Mutations in a minibinder against the bacterial ribonuclease VapC

The starting design is a 64-residue minibinder whose two helices lie against a mostly helical surface of the bacterial ribonuclease VapC. The structures and binding outcomes described here come from prediction, and none is measured.

Target sequence: MILLDTNIVVAYLNGRANLAQQIADHLPEIAIPSLVAAELYFGACASTRAEENLAKLDRFLQIIPTVNFDLSAARTCGTLKADLRKRGRPTGEVDAWIAAMALTHTATLVTHNTKDFQHIAGLRLEDWLATSS

Starting binder sequence: ESESESEEEKEEQIEEFKKLAKNADEILEKLERKLRKRGYSEESIEEQKKKLVELFQLIYDYLQ

Structure prediction before any mutation:
Amino acid sequence: MILLDTNIVVAYLNGRANLAQQIADHLPEIAIPSLVAAELYFGACASTRAEENLAKLDRFLQIIPTVNFDLSAARTCGTLKADLRKRGRPTGEVDAWIAAMALTHTATLVTHNTKDFQHIAGLRLEDWLATSS
Amino acid sequence: ESESESEEEKEEQIEEFKKLAKNADEILEKLERKLRKRGYSEESIEEQKKKLVELFQLIYDYLQ
């Protein structure tokens, strides 16, 4: 399973060709965390072309499945946040929830903000917007 | 979520996507070969190909 973070989905919806290729290369393994879907809907609603962006997002999420934040992810999230707090490395609330979903599903998280997640043990990260280096 | 890209950079990305979409048949054949090698049924392969076509069409519709 491969979970896409918000910045990856936004770049894809804006026509980034390498992301279209990456999504093609990894079907059927791709899914969207429900918390990422919430961020995407907020962004669409807050945009100047909200109706158009909502329609585009609705179509995208009808094609690519979402993964819900369930009780197992909640337990993982609580454990993760407590550990990071003890180590003096608190993380953002939404980032912790997304990371917990990836850990619970043994999924790779694809994000352009790998620095925000690098300190989380056991989390596999990829950046599909990184340049060739 | 709306700010990091210039209009010129956005235009270049859109043009690269259009080039990729013109090669959609090749991309679909690659997907078909990969899924067949993994043992997916013909029905499942067709489902994934339809998803990929819809994903490309989604972006292409908003580039017009």

The binder's first helix runs past target Arg16, Ala20, Gln21, Leu27 and Pro28, and forms salt bridges with target Asp25 and Glu29. Its second helix sets Leu55, Leu58 and Ile59 against a largely nonpolar patch that includes target Tyr12, Leu13, Phe60, Ile63 and Ile64. All mutations are in the binder, and each variant is compared with the baseline, the best design up to that point.

(1) Predicted binding after Leu52Ile and Leu55Asp is greatly reduced. In the baseline, Leu52 rests on target Ala24, while Leu55 contacts target Tyr12, Phe60, Ile63 and Ile64 and makes a backbone hydrogen bond to Tyr12. The variant cannot be placed reliably on the target. Burying a carboxylate among nonpolar groups is a likely cause, although the two mutations are not separated.

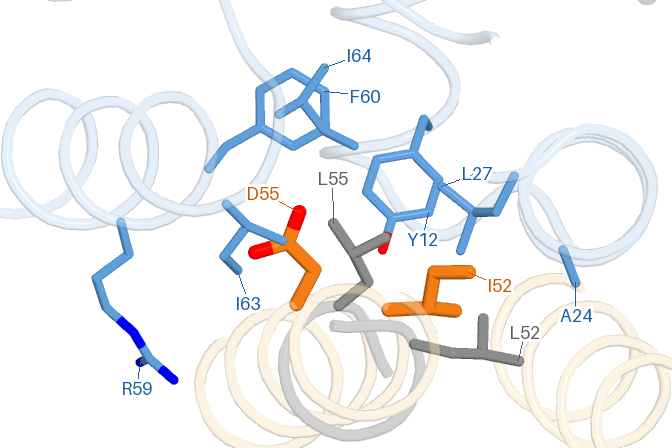
Leu52Ile and Leu55Asp, overlaid on the earlier pose near target Tyr12, Ala24, Phe60 and Ile63, with old side chains gray, new ones orange and target residues blue. Only one of the repeated predictions is pictured each time, with dashes for its possible hydrogen bonds; some don't hold up in repeat predictions, and the text doesn't count them.

(2) With Ile27Leu, the computed binding verdict is an improvement. Ile27 only grazes target Gln21 and Ala24, and leucine grazes Gln21 alone, while binder Lys34 gains a hydrogen bond to the backbone of target Leu27. Leucine suits helices better than β-branched isoleucine, so the benefit may be indirect. This variant becomes the baseline.

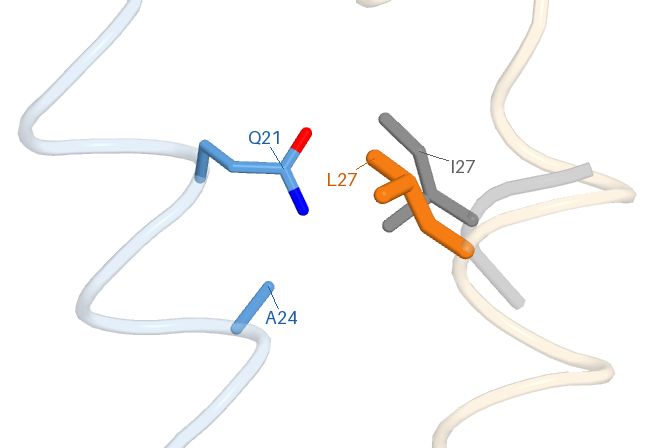
Ile27Leu with target Gln21 and Ala24.

(3) Ser4Asp leaves the binder's predicted hold on the target about as it was. Neither serine nor aspartate makes a lasting contact from this position in the N-terminal loop, so the added charge apparently has no partner. The baseline is unchanged.

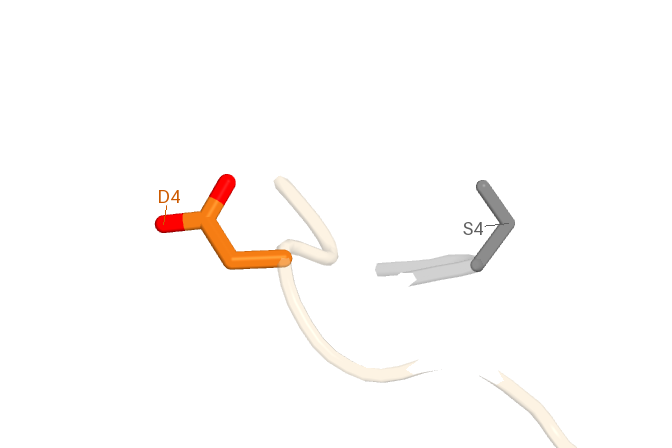
Ser4Asp, with no target residue near enough to be drawn.

(4) The Gln48Phe and Lys51Ile substitutions reduce predicted affinity. Phe48 keeps the contact with target Pro28, Ile51 keeps that with target Ile63, and both also reach target Leu27. However, binder Lys34 loses its hydrogen bond to the Leu27 backbone. The added nonpolar contact may not repay that loss, and the pair is not kept.

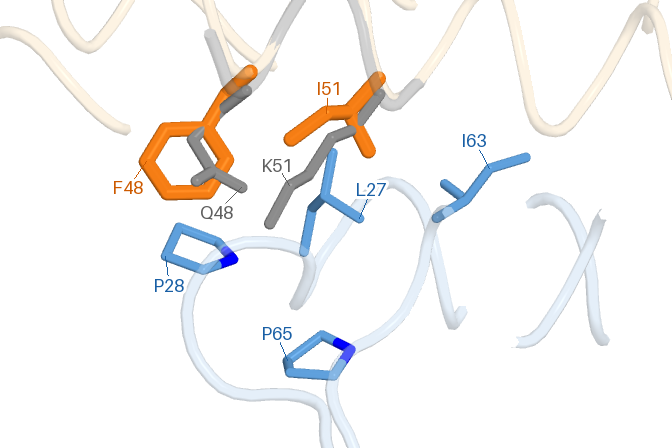
Gln48Phe and Lys51Ile with target Leu27, Pro28 and Ile63.

(5) In the Arg38His and Leu55Ala variant, predicted affinity falls far below the baseline. Arg38 normally forms a salt bridge with target Glu29, and Leu55 covers the nonpolar patch, now including target Leu27. No dependable pose emerges for the variant. Histidine is shorter than arginine and mostly uncharged, and alanine would leave much of the leucine's space empty, so either could contribute.

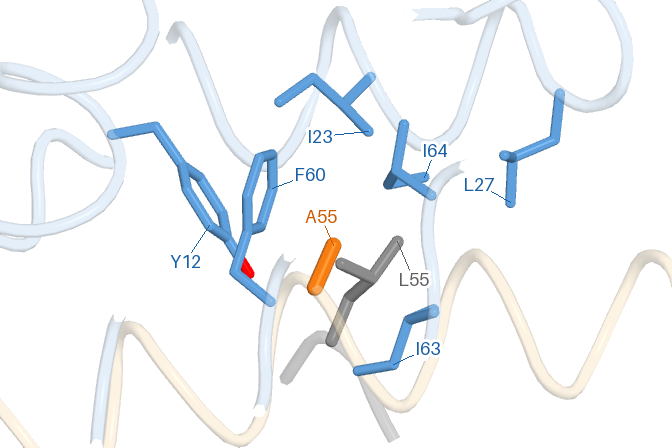
Leu55Ala, overlaid on the earlier pose among target Tyr12, Leu27, Phe60, Ile63 and Ile64.

(6) Modelled binding after Glu3Phe and Ser4Asp is improved. Neither position has a stable contact beforehand. Phe3 now nestles among target Val10, Leu13, Gly43, Ala44, Ser47 and Asn53, while Asp4 lies against target Ser47 and Thr48 and hydrogen-bonds to the latter, including its backbone. Binder Ser2 and Glu5 reach target Asn14, though binder Lys10 comes close to the like-charged target Arg49. Since Ser4Asp alone is neutral, the ring probably anchors the loop and brings the aspartate to its partner. Both mutations enter the baseline.

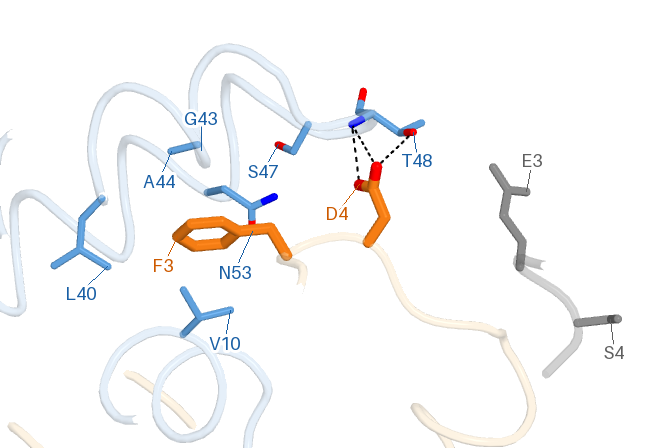
Glu3Phe and Ser4Asp with target Val10, Gly43, Ala44, Ser47, Thr48 and Asn53.

(7) For Gln13Asn with Tyr60Trp, the prediction is better binding. The shorter amide at position 13 still touches target Gly15 and Arg16, but its hydrogen bond moves from the backbone of Arg16 to that of target Asn14. Position 60 has no persistent target contact as either aromatic residue. The new hydrogen bond may fit better, but neither mutation is tested alone. Both are carried forward.

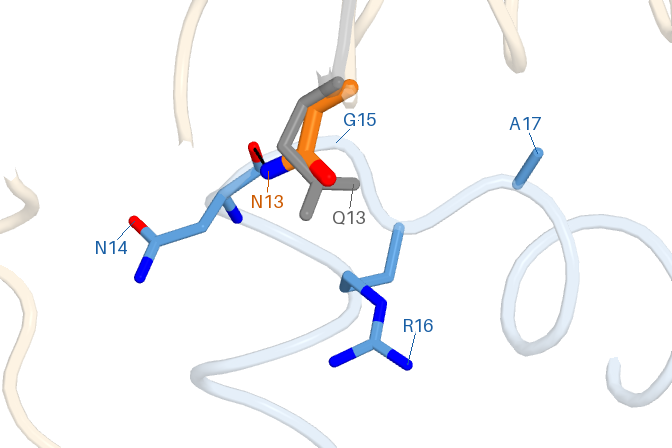
Gln13Asn with target Asn14, Gly15 and Arg16.

(8) Leu55Pro makes the binder's predicted hold much looser. In place of the leucine's contacts with target Tyr12, Leu27, Phe60, Ile63 and Ile64, there is no trustworthy bound arrangement. Proline offers less nonpolar surface and tends to break helices. This single mutation, together with variants 1 and 5, suggests that the site needs a sizeable hydrophobic side chain on an intact helix.

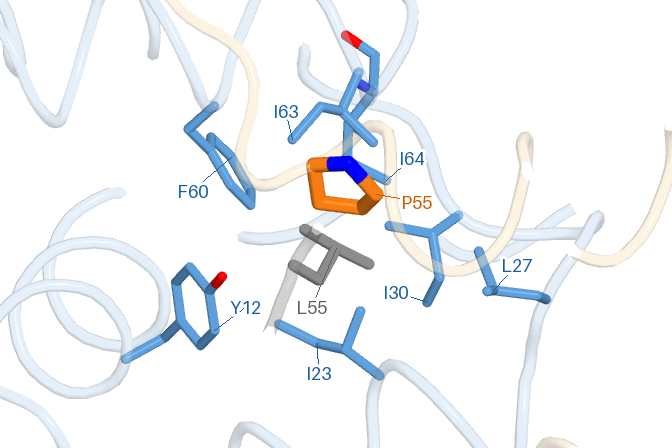
Leu55Pro, overlaid on the earlier pose among target Tyr12, Leu27, Phe60, Ile63 and Ile64.

(9) The Phe56Asn substitution lowers computed affinity. Phe56 in the baseline leans on target Ala20, whereas asparagine makes no lasting contact. Binder Phe17 also loses Ala20, and contacts in the N-terminal loop rearrange. The ring probably both covers this small nonpolar residue and supports neighboring binder side chains, which a short amide would do poorly. Phe56 is retained.

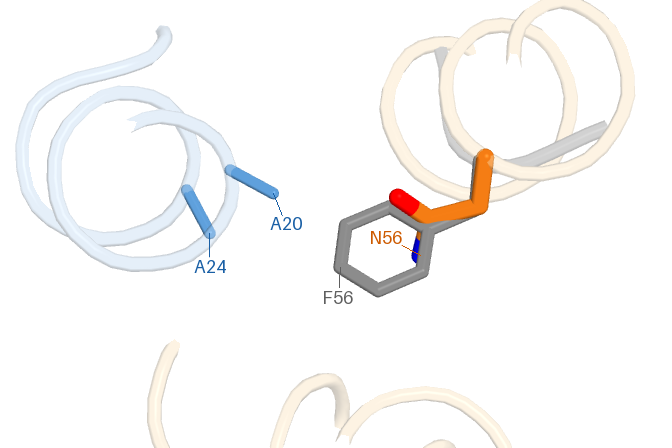
Phe56Asn with target Ala20 and Ala24.

(10) The Glu16Lys and Tyr62Leu variant has lower predicted affinity than the baseline. Position 16 only brushes target Ala17 with either charge. Tyr62 spans target Glu52 and Lys56, but leucine reaches only Lys56, and binder Lys51 loses a hydrogen bond to the backbone of target Ile63. Tyrosine's length and hydroxyl may suit this charged edge better, though the charge reversal could also matter.

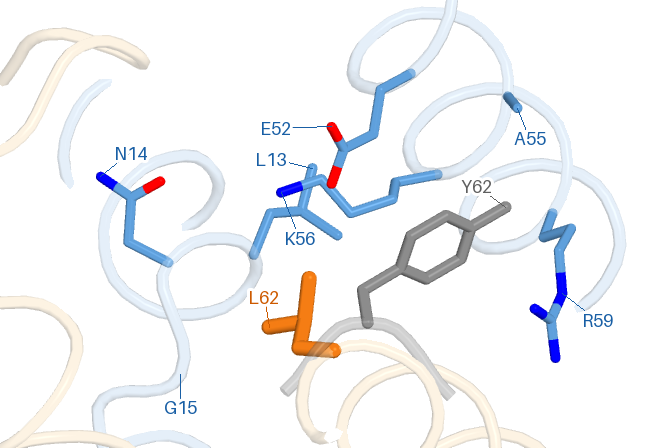
Tyr62Leu with target Glu52, Lys56 and Arg59.

(11) Predicted binding after Phe3Ile and Phe17Pro is sharply reduced. Ile3 keeps none of the ring's contacts around target Val10, Gly43 and Ala44, and Pro17 loses target Ala20. The binder shifts, and other loop contacts with target Asn7, Asn14 and Ser47 disappear. Isoleucine may be the wrong shape for the site, and proline may distort the first helix; their effects cannot be told apart.

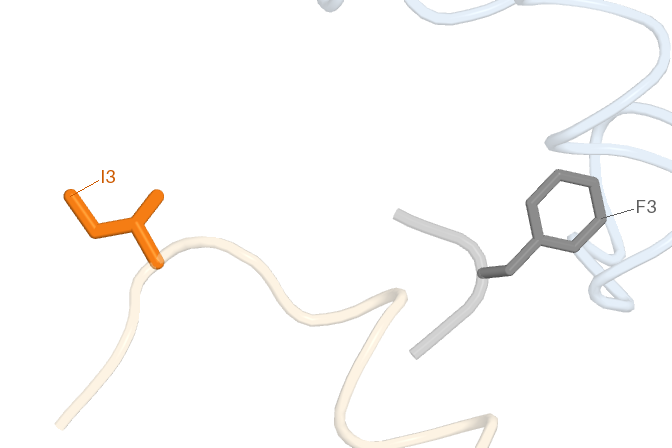
Phe3Ile, with no target residue within drawing range.

(12) The computed verdict on Glu1Ser and Glu5Ile is stronger binding. Glu1 touches target Asn7, whereas Ser1 hydrogen-bonds to the backbone of target Gly43 and rests on target Ala46 and Ser47. Ile5 keeps the contact with target Asn14, and the backbone hydrogen bond to that residue passes from binder Ser2 to Phe3. Shedding two charges and shortening the first side chain may let the loop settle closer. The pair joins the baseline.

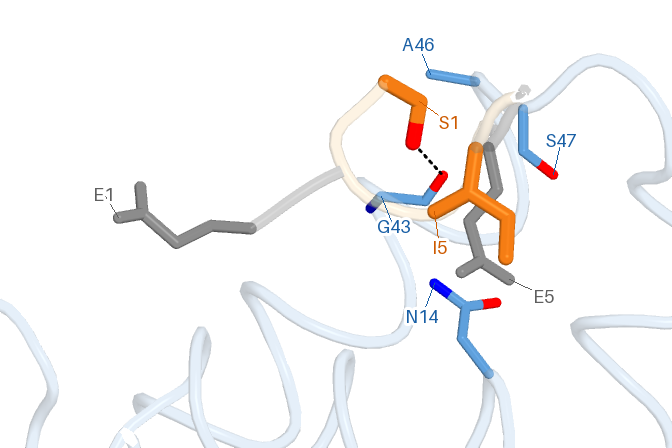
Glu1Ser and Glu5Ile with target Asn14, Gly43, Ala46 and Ser47.

(13) Glu15Arg and Gln48Phe leave the modelled hold on the target essentially unchanged. Position 15 engages the target with neither residue. Phe48 again adds target Leu27 to its Pro28 contact, and binder Glu9 gains a salt bridge with target Arg16, without net benefit. This hints that Lys51Ile contributes to the loss in variant 4, although the backgrounds differ. Neither mutation is adopted.

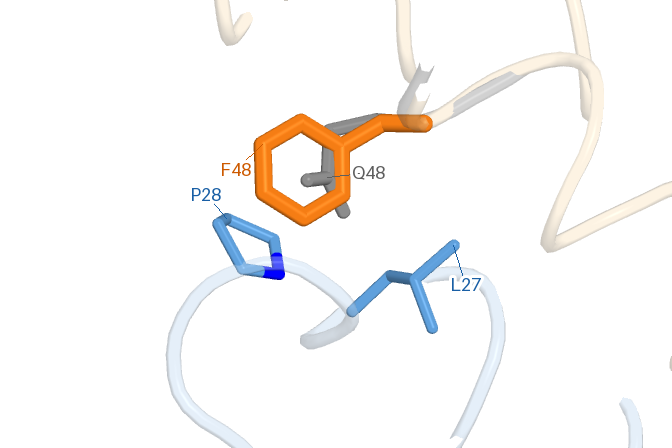
Gln48Phe with target Leu27 and Pro28.

(14) The Asn13Asp and Leu58Met substitutions greatly reduce predicted affinity. Asp13 still touches target Arg16 but loses target Gly15 and the hydrogen bond to the target Asn14 backbone. Met58 meets the same target residues as leucine: Lys56, Arg59 and Phe60. Aspartate cannot donate a side-chain hydrogen bond as asparagine can, which may matter, but the contacts do not fully explain so large a drop.

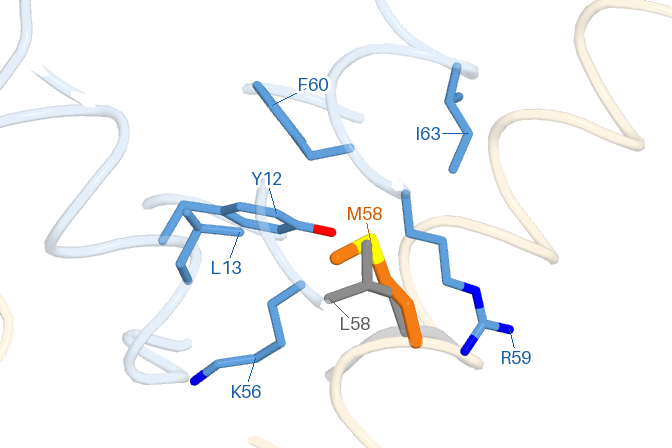
Leu58Met with target Lys56, Arg59 and Phe60.

(15) With Arg38Val and Phe56Asp, affinity is predicted to decrease relative to the baseline. Valine gives up the salt bridge to target Glu29, and aspartate gives up the contact with target Ala20. Binder Phe17 loses Ala20 too, as in variant 9, and binder Leu20 loses target Ala17. The repetition supports a structural role for Phe56, though the missing salt bridge may share the cost.

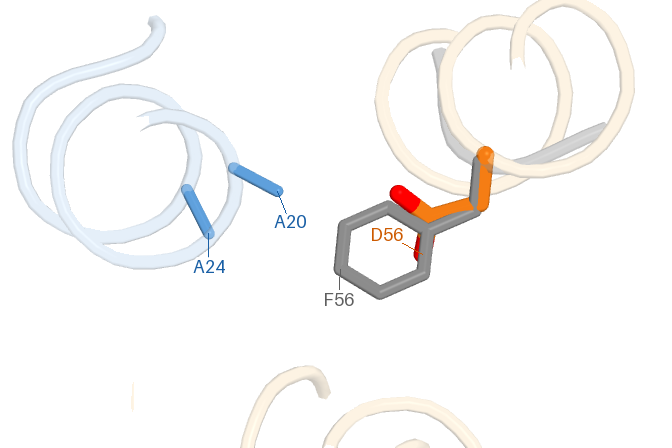
Phe56Asp with target Ala20 and Ala24.

(16) Computed binding after Ile5Phe and Tyr40Trp is reduced. The larger side chains keep the same partners, target Asn14 for position 5 and target Pro28 for position 40. Binder Phe3 gains target Leu40 but loses its backbone hydrogen bond to Asn14. The extra bulk finds no new partner and may displace the N-terminal loop, so the baseline stands.

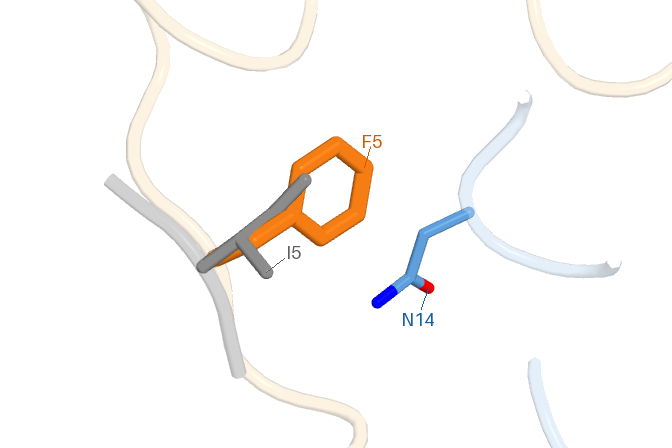
Ile5Phe with target Asn14.

(17) For Phe3Gln with Phe56Glu, the predicted verdict is much weaker binding. Gln3 retains target Val10 and Gly43 and hydrogen-bonds to the backbone of target Leu40, but loses the ring's other contacts. Glu56 does not hold target Ala20. Binder Ser1 and Asp4 leave target Ser47, and Ser1 loses its bond to Gly43. A salt bridge gained between binder Lys34 and target Asp25 apparently cannot offset replacing both rings with polar groups.

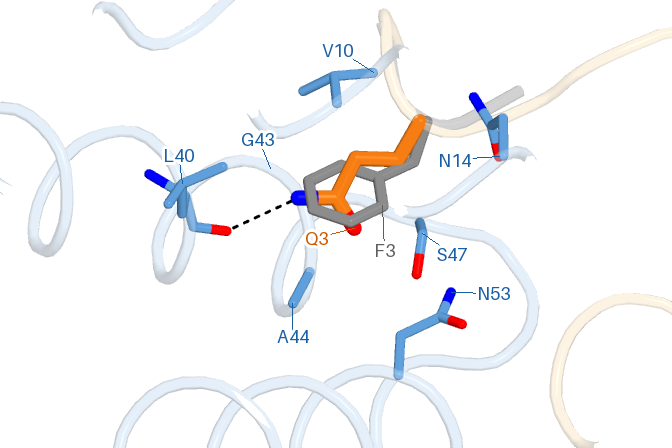
Phe3Gln with target Val10, Leu40, Gly43 and Ala44.

The best design overall is variant 12, which carries Glu1Ser, Glu3Phe, Ser4Asp, Glu5Ile, Gln13Asn, Ile27Leu and Tyr60Trp. It is predicted to bind far better than the starting design, with a confidently modelled interface.

Final binder sequence: SSFDISEEEKEENIEEFKKLAKNADELLEKLERKLRKRGYSEESIEEQKKKLVELFQLIWDYLQ

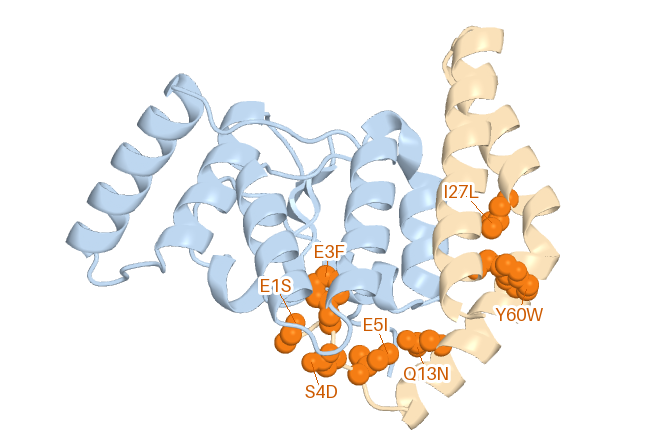
The final complex, with the target pale blue, the binder pale orange and side chains that differ from the start as orange spheres.

The predictions favor a binder with two hydrophobic anchors: a leucine at position 55 against target Tyr12, Leu27, Phe60, Ile63 and Ile64, and an aromatic ring at position 3 among target Val10, Leu13, Gly43 and Ala44. They also favor phenylalanine at position 56, over target Ala20. Around these, the preferred designs use short polar side chains, with Ser1, Asp4 and Asn13 bonding to the backbone of target Gly43, Thr48 and Asn14, respectively. They keep Leu27 in the first helix, Arg38 opposite target Glu29 and Tyr62 along the charged edge, although the evidence for the last two comes only from paired mutations. The predictions disfavor small or polar replacements at binder positions 3, 55 and 56, and proline within the helices. Extra bulk at positions 5, 40 and 48 brings no computed benefit in the combinations tried.